The target is a universal stress protein from Bacillales, possibly a single domain of the full protein. Its binding site comprises a largely hydrophobic strand near the C-terminus, two helices beside that strand, and the N-terminal residues.

Target sequence: MYKHILIPIDGSEQAGKALENAIGLARALSADVRLTVLHVNPALTLNEPVIGMDLEQALEEEGKHILEPAAVKLRAAGFAFDTLTADGDPAAVIVRTAKDADADLIVMGTRGVGIVSELLLGSVSHGVVQHAHCPVLLVK

Starting minibinder, 72 residues: MKKFYPIKFNKNGIELAYVPPVDDDDDDDDDNRYVFPFDEDGDVLLAVKYKGKAMIAVDIDDDYAYFEELEN

Folding the sequences together gives this model.
């Protein structure tokens, strides 16, 4: 039984569907499931110089706009949750965050075109599936 | 397509597949089991690692979940 679900979001429709599916799964499990919603700011990597406070501040504000609707949904659903932002390569950050938080499921969006071997994943979801320590639930 | 894991359905018309962890030698079934919704239309897909390979659940029946390898 899952105890801690990590949900990466980026403002896309697929990320929104992933959040709705994670909420539905948590309800079906009849357990106190902890949810963590994560947004990764890919423009602030360790190899990029910080140029101007306006760029960093703009990325912080974008993260808040992405996380706020998710927080509203989770409060309305009545689940305990945290929201997080982090900087770096999204796939690496998602995998590291899941491991550090001891998440036992990642629920995230994908670009799949079916259930046959020709499923098309975005680069982030592909990297997460290849490196995660726990199962990944992919939502189209 | 290969069979990997037995499946149980125990939620009010929602098909829940039951999958043990890939690298776990323990038979402690309460802490080492995964339960996921299976969607015949492919809108929700479970991915796990099995013997170093990423595997996607593509079908279920009353006894098994069926996985295919995710190609690079």
């Amino acid at each position: 039984m899952y105890k801690h679900i990590l949900i990466p979001i980026d403002g896309s429709e697929q990320a929104g569907k992933a959040l709705e599916n994670a909420i539905g799964l948590a309800r079906a499990l009849s357990a106190d499931v902890r949810l963590t919603v994560l947004h990764v700011n890919p423009a602030l990597t360790l190899n990029e110089p910080v140029i101007g406070m306006d760029l960093e501040q703009a990325l912080e504000e974008e993260g808040k706009h992405i996380l706020e609707p998710a927080a509203v949904k989770l409060r309305a659903a009545g689940f305990a949750f945290d929201t997080l932002t982090a900087d770096g390569d999204p796939a690496a950050v998602i995998v590291r965050t899941a491991k550090d938080a001891d998440a036992d499921l990642i629920v995230m969006g994908t670009r799949g075109v079916g259930i046959v071997s020709e499923l098309l994943l975005g680069s982030v979801s592909h990297g997460v599936v290849q490196h995660a320590h726990c199962p990944v639930l992919l939502v189209k | 397509m290969k069979k990997f894991y037995p499946i149980k359905f125990n939620k009010n018309g929602i098909e829940l597949a039951y999958v043990p962890p890939v690298d776990d030698d323990d038979d402690d079934d309460d802490d080492n089991r995964y339960v996921f919704p299976f969607d015949e239309d492919g809108d929700v897909l479970l991915a796990v690692k099995y013997k170093g390979k990423a595997m996607i659940a593509v079908d279920i029946d009353d006894d098994y979940a069926y996985f295919e390898e995710l190609e690079n």

At the outset, the binder's fourth strand pairs through its backbone with the target's Val136, Leu138 and Lys140, while its third strand reaches the target's Tyr2, Leu25 and Leu29. All structures and outcomes described here are predictions from a model, not experimental findings. Each step applies its edits to the current lead, initially the starting design, and is compared with it.

## Step 1: Position 34

Y34F scores about level with the current lead and is not kept. On the binder's third strand, Tyr34 rests against the target's Tyr2 and Pro135. Phenylalanine retains only the Pro135 contact, so the hydroxyl and the Tyr2 contact appear dispensable.

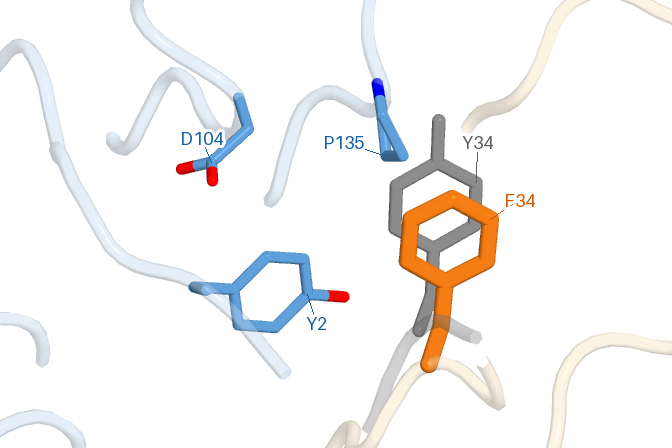
Y34F near the target's Tyr2, Asp104 and Pro135, with the old side chain gray, the new one orange and target residues blue. The close-ups each come from a single predicted structure, whose polar contacts are dashed; a bond that most other predictions lack is treated as absent in the text.

## Step 2: Positions 11 and 14

K11L+I14L brings a predicted gain and becomes the current lead. On the first strand, Leu11 reaches the target's Ala28 and Leu29, where lysine met only Ala28. On the second, Leu14 lies against Leu25 and Ala28, where isoleucine only grazed Ala28. Better coverage of this nonpolar helix face is a plausible cause, though credit cannot be divided. The binder also gains contacts with the target's Met1 and Tyr2, while its Tyr34 leaves Pro135.

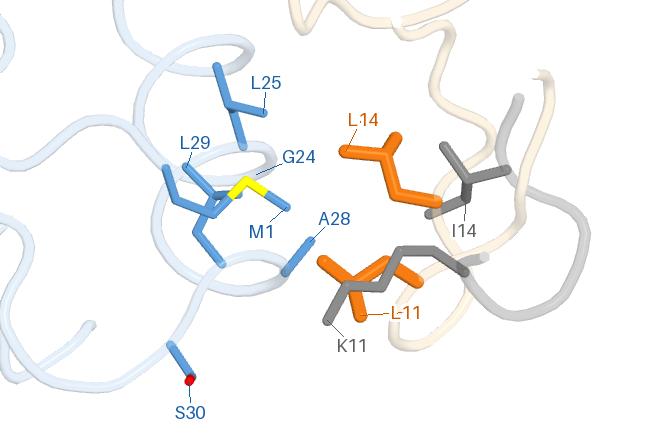
K11L+I14L beside the target's Leu25, Ala28 and Leu29.

## Step 3: Positions 45 and 49

L45I+K49M is far less likely to bind, by the model, and is discarded. The binder can no longer be placed reliably. Both residues belong to its fourth strand: Leu45 paired with the target's Leu138, and the Lys49 side chain donated a hydrogen bond to the target's Gln130 backbone. Methionine cannot supply that bond, although this step alone does not separate the edits.

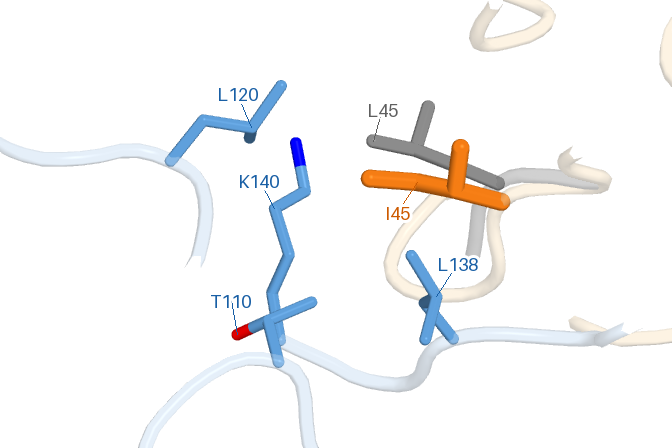
L45I near the target's Leu120, Leu138 and Lys140.

## Step 4: Positions 14 and 47

L14A+A47F produces a large predicted loss, with no dependable placement of the binder, and is dropped. Alanine shortens the side chain that covered the target's Leu25 and Ala28. Phenylalanine adds bulk where the binder's Ala47 sat against the target's Val129 and paired with Val136. Either change could be responsible.

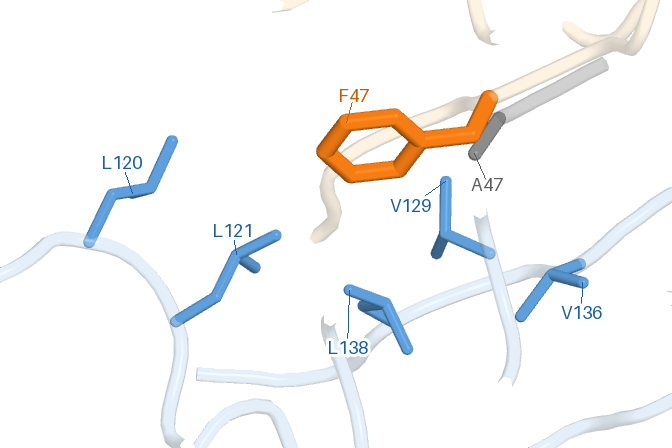
A47F among the target's Leu121, Val129, Val136 and Leu138.

## Step 5: Position 47

A47L scores far below the current lead and is rejected. Once more the model finds no convincing arrangement for the complex, and here a single edit suffices. Alanine's methyl group probably fills the available space against the target's Val129, so leucine or phenylalanine would push the paired strands apart.

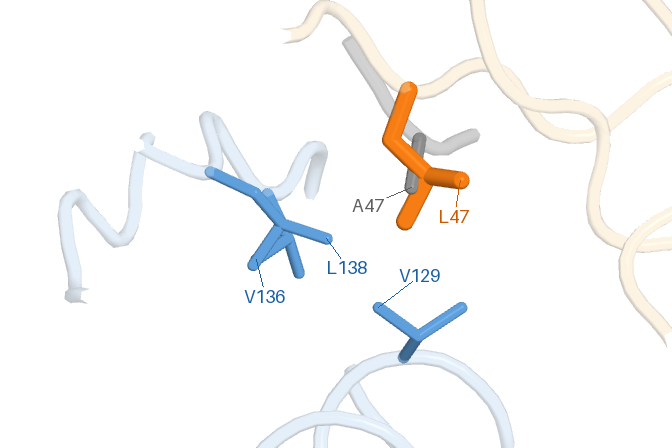
A47L beside the target's Val129, Val136 and Leu138.

## Step 6: Position 20

P20S is far superior by the score and becomes the current lead. Neither residue at this second-strand position touches the target consistently. Elsewhere, the binder's Tyr34 regains Pro135, while Asn32 and Arg33 lose their contacts with the target's N-terminus. These shifts hardly explain the result. Serine restores a backbone NH and relaxes proline's constraint, which may help the binder's own sheet form.

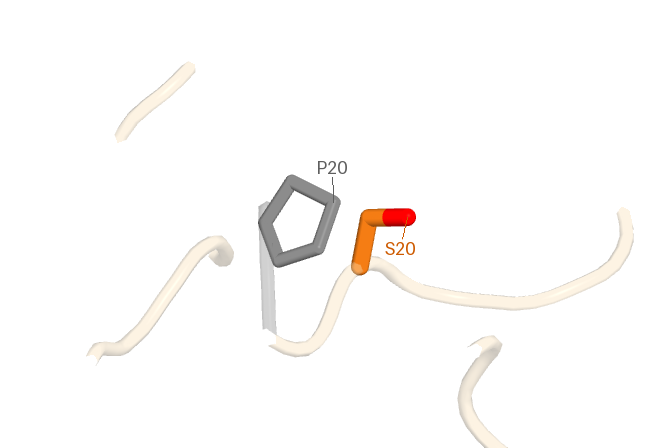
P20S, with no target residue close enough to draw.

## Step 7: Positions 34, 55 and 71

Y34F+M55Y+E71P is more likely to bind, by the model, and is carried forward as the current lead. Phe34 stays on the target's Pro135, and position 55, on the fifth strand, makes no lasting target contact with either side chain. In the binder's tail, Glu71 only brushed the target's His126, whereas the Pro71 backbone hydrogen-bonds to His126 and Gln130. The binder's Ala54 loses its Gln130 contact. Proline may steady the tail against this helix, but its effect is not isolated.

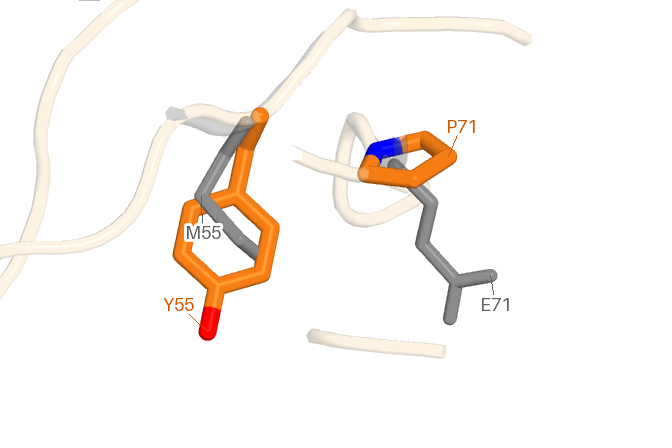
E71P and M55Y, with no target residue near enough to show.

## Step 8: Positions 37 and 45

P37S+L45F is far inferior by the score and is set aside. On the third strand, Pro37 nestled against the target's Leu25 and Leu137; serine trades both for a hydrogen bond to the target's Asn21. Phe45 preserves the strand pairing and adds contact with the target's Lys140. The new interactions may be poor compensation for lost hydrophobic packing, though the aromatic ring could itself be costly.

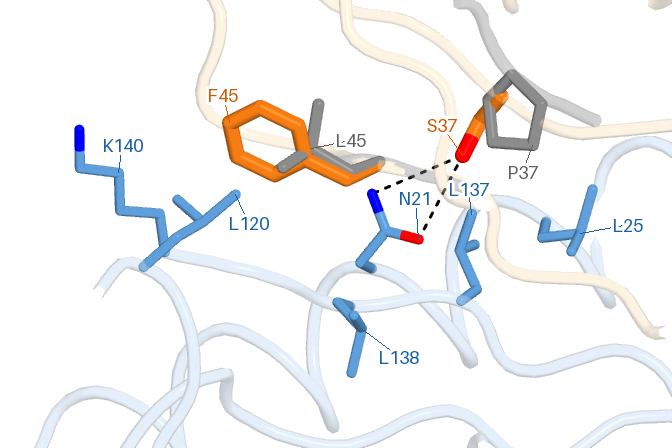
L45F and P37S near the target's Asn21, Leu25, Leu137 and Lys140.

## Step 9: Positions 15 and 18

With E15K+Y18E comes a predicted loss, and the current lead stands. Neither second-strand position engages the target steadily before or after, so contacts offer no explanation. The altered charges may disturb the binder's own sheet.

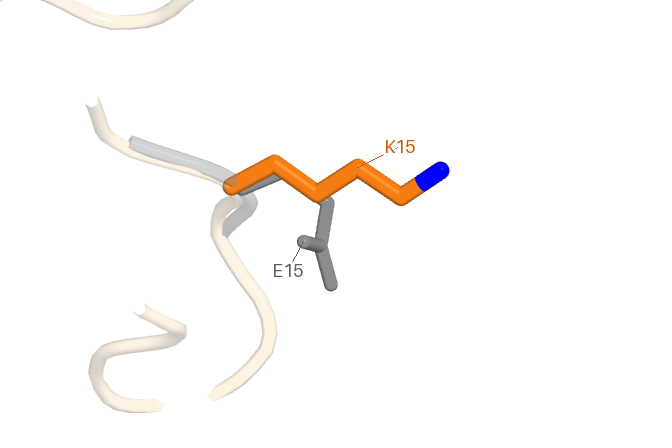
E15K, with no target residue within drawing range.

## Step 10: Positions 37, 43 and 72

P37A+D43N+N72Q scores far below the current lead and is not adopted. Ala37 only skims the target's Leu25 and gives up Leu137, again weakening the packing that proline provided. In the loop before the fourth strand, Asn43 keeps its backbone bond to the target's Lys140 but lacks aspartate's charge. Terminal Gln72 stays as peripheral as asparagine was. Positions 37 and 43 are both suspects.

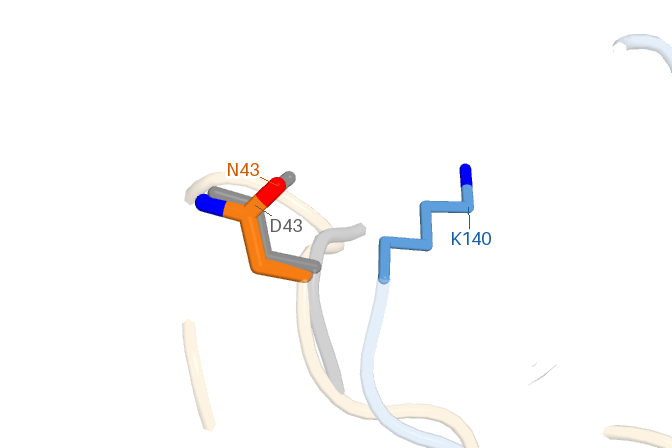
D43N beside the target's Lys140.

## Step 11: Positions 18 and 45

Y18I+L45Y is less likely to bind, by the model, and is dropped. Tyr45 maintains the pairing with the target's Leu138 and adds contacts with Leu119 and Lys140, while position 18 still has no regular target partner. Extra contact therefore guarantees nothing. As in step 9, removing the binder's Tyr18 may matter, or a ring may fit poorly at 45.

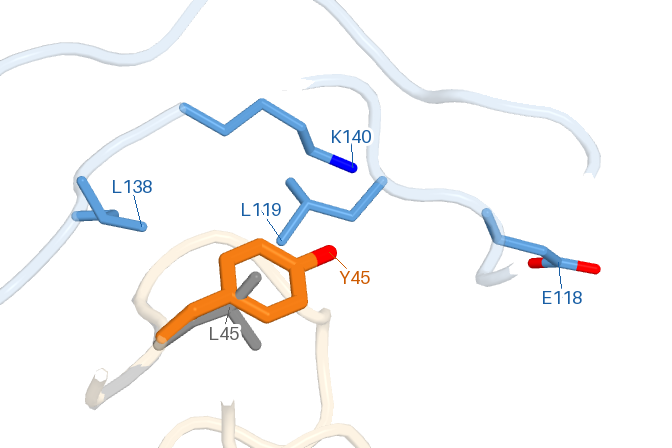
L45Y near the target's Leu119, Leu138 and Lys140.

## Step 12: Positions 14 and 43

L14N+D43L gives a large predicted loss and is discarded. Polar Asn14 retains the target's Ala28 but loses Leu25, and the binder's Asn12 also slips off Ala28. Leu43 keeps the backbone bond to the target's Lys140. Poorer coverage of the helix and loss of a negative charge could each contribute.

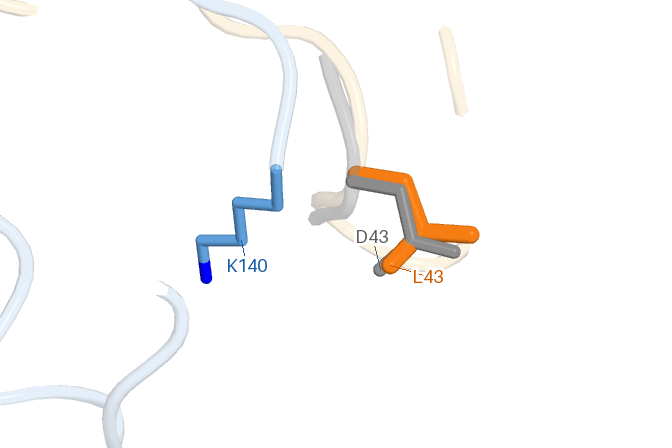
D43L next to the target's Lys140.

## Step 13: Positions 16 and 43

L16H+D43S proves far inferior by the score, leaving the current lead in place. On the second strand, Leu16 lightly touched the target's Leu25, and histidine is similarly marginal against Leu25 and Ala28. Ser43 preserves the backbone bond to the target's Lys140. Contacts change too little to explain the loss; histidine may suit the nonpolar surroundings poorly, or aspartate's charge may be missed.

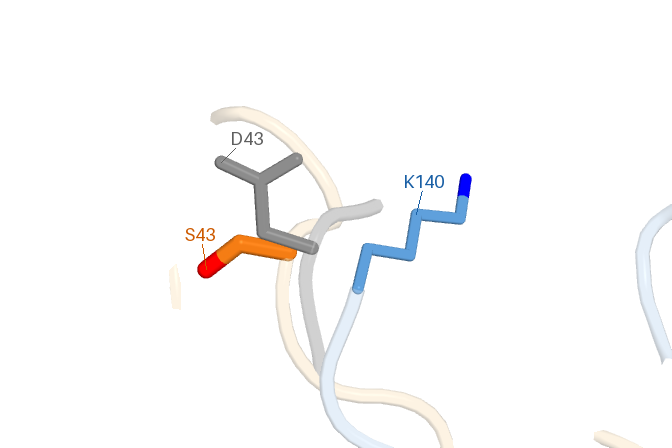
D43S alongside the target's Lys140.

## Step 14: Positions 45 and 56

L45I+I56G makes no appreciable difference to the score and is not kept. Ile45 pairs with the target's Leu138 as leucine did. Gly56, on the fifth strand, gives up faint contacts with the target's Leu121 and Leu138, and the binder's Leu70 loses its packing on Leu121, His126 and Val129. Tolerance of isoleucine here points toward K49M as the problem in step 3, although the background has since changed.

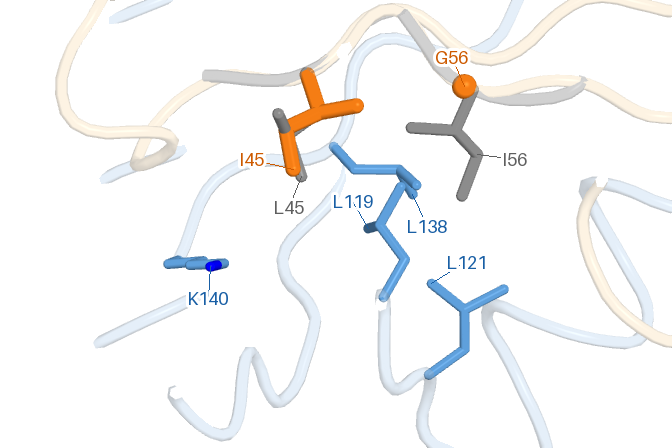
L45I+I56G near the target's Leu119, Leu121, Leu138 and Lys140.

## Step 15: Position 35

V35A scores below the current lead and is rejected. Both residues touch the target's Met1 and form a backbone hydrogen bond to its Tyr2. With the partners unchanged, the loss may reflect alanine's smaller surface or its weaker preference for a strand.

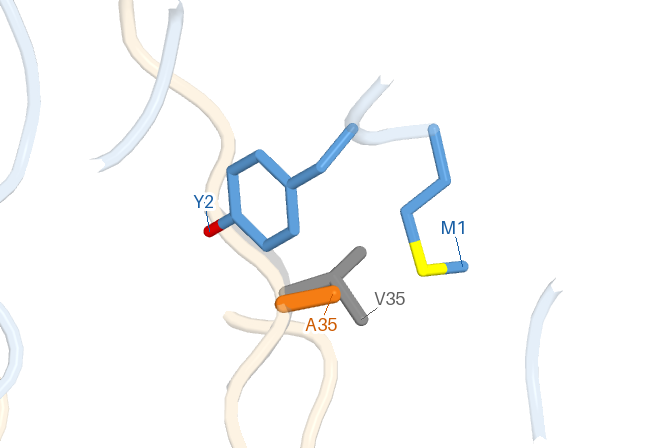
V35A beside the target's Met1 and Tyr2.

## Step 16: Positions 34, 43 and 46

F34Y+D43V+L46V is far less likely to bind, by the model, and is set aside. The three positions keep their respective target partners, Pro135, Lys140 and Leu137, though the binder's Leu70 leaves His126. Step 1 suggests that the change at 34 matters little. That leaves the missing charge at 43 and the shorter fourth-strand side chain at 46 as likelier causes.

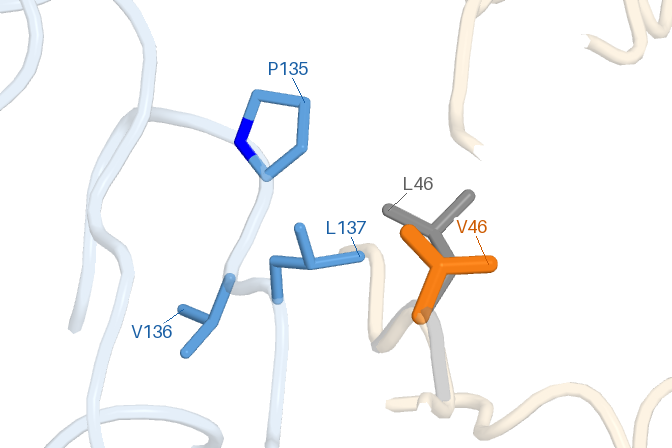
L46V against the target's Pro135, Val136 and Leu137.

## Step 17: Positions 10, 30 and 48

N10E+D30E+V48I yields neither a clear predicted gain nor a loss, and the current lead remains. First-strand position 10 and loop position 30 stay clear of steady target contact. On the fourth strand, Ile48 meets the target's Pro135 more lightly than valine did, apparently at little cost.

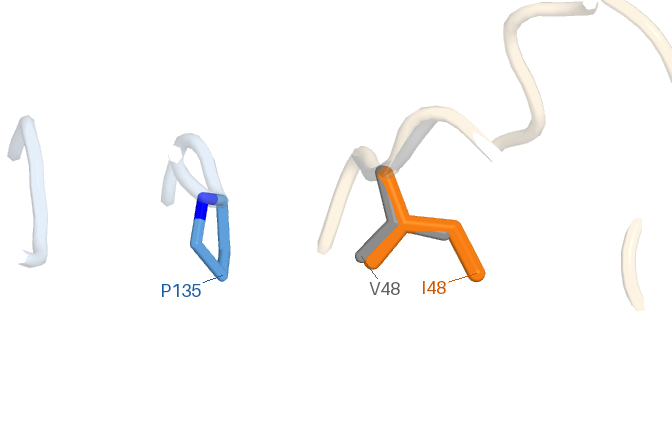
V48I beside the target's Pro135.

## Step 18: Positions 6, 27 and 38

P6V+D27E+F38V scores about the same as the current lead and is not adopted. Position 6 lies on the first strand and the others in loops, all without persistent target contact before or after. Unlike step 6, this replacement of a proline comes with no evident benefit.

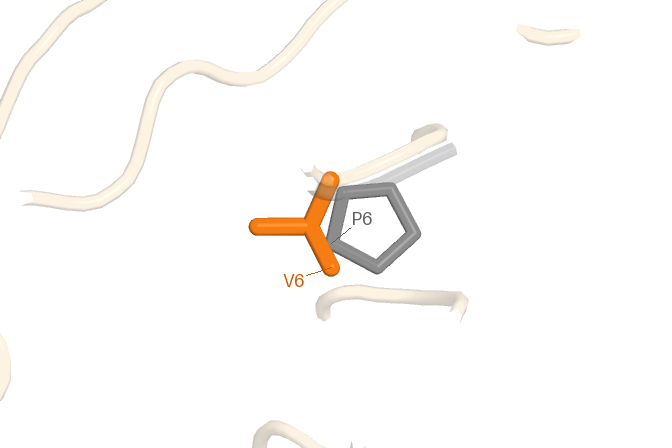
P6V, with no target residue close enough to appear.

## What the target wants

The best design is the one from step 7, carrying K11L+I14L+P20S+Y34F+M55Y+E71P. It scores far above the start, and the model is confident of its interface.

Final sequence: MKKFYPIKFNLNGLELAYVSPVDDDDDDDDDNRFVFPFDEDGDVLLAVKYKGKAYIAVDIDDDYAYFEELPN

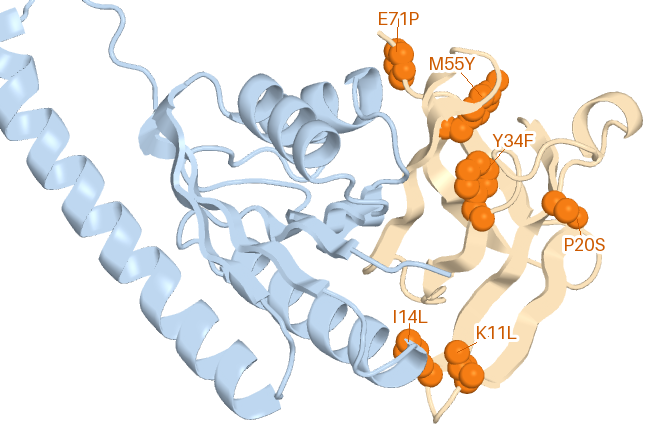
The whole final complex, with the target pale blue, the binder pale orange and side chains that differ from the start as orange spheres.

The predictions favor a binder whose residues 43 to 47 pair with the target's C-terminal strand. Position 47 should stay as small as alanine against the target's Val129. Position 45 accepts leucine or isoleucine, while aromatic rings there appear only in lower-scoring designs. The binder's Lys49 and Asp43 are worth keeping, although neither was edited alone. Every replacement of Asp43 accompanies a large predicted loss despite an intact backbone bond, perhaps because its charge complements the target's Lys140.

Around this pairing, the model prefers nonpolar coverage: binder leucines 11 and 14 on the target's Leu25, Ala28 and Leu29, Pro37 and Leu46 on the target's Leu137, and Val35 by the target's Met1. Shrinking these side chains or making them polar is best avoided, while either phenylalanine or tyrosine serves at 34. The binder's Pro71 offers backbone bonds to the target's His126 and Gln130. Away from the interface, the predictions strongly favor serine over proline at binder position 20, suggesting that the fold supporting these contacts matters too.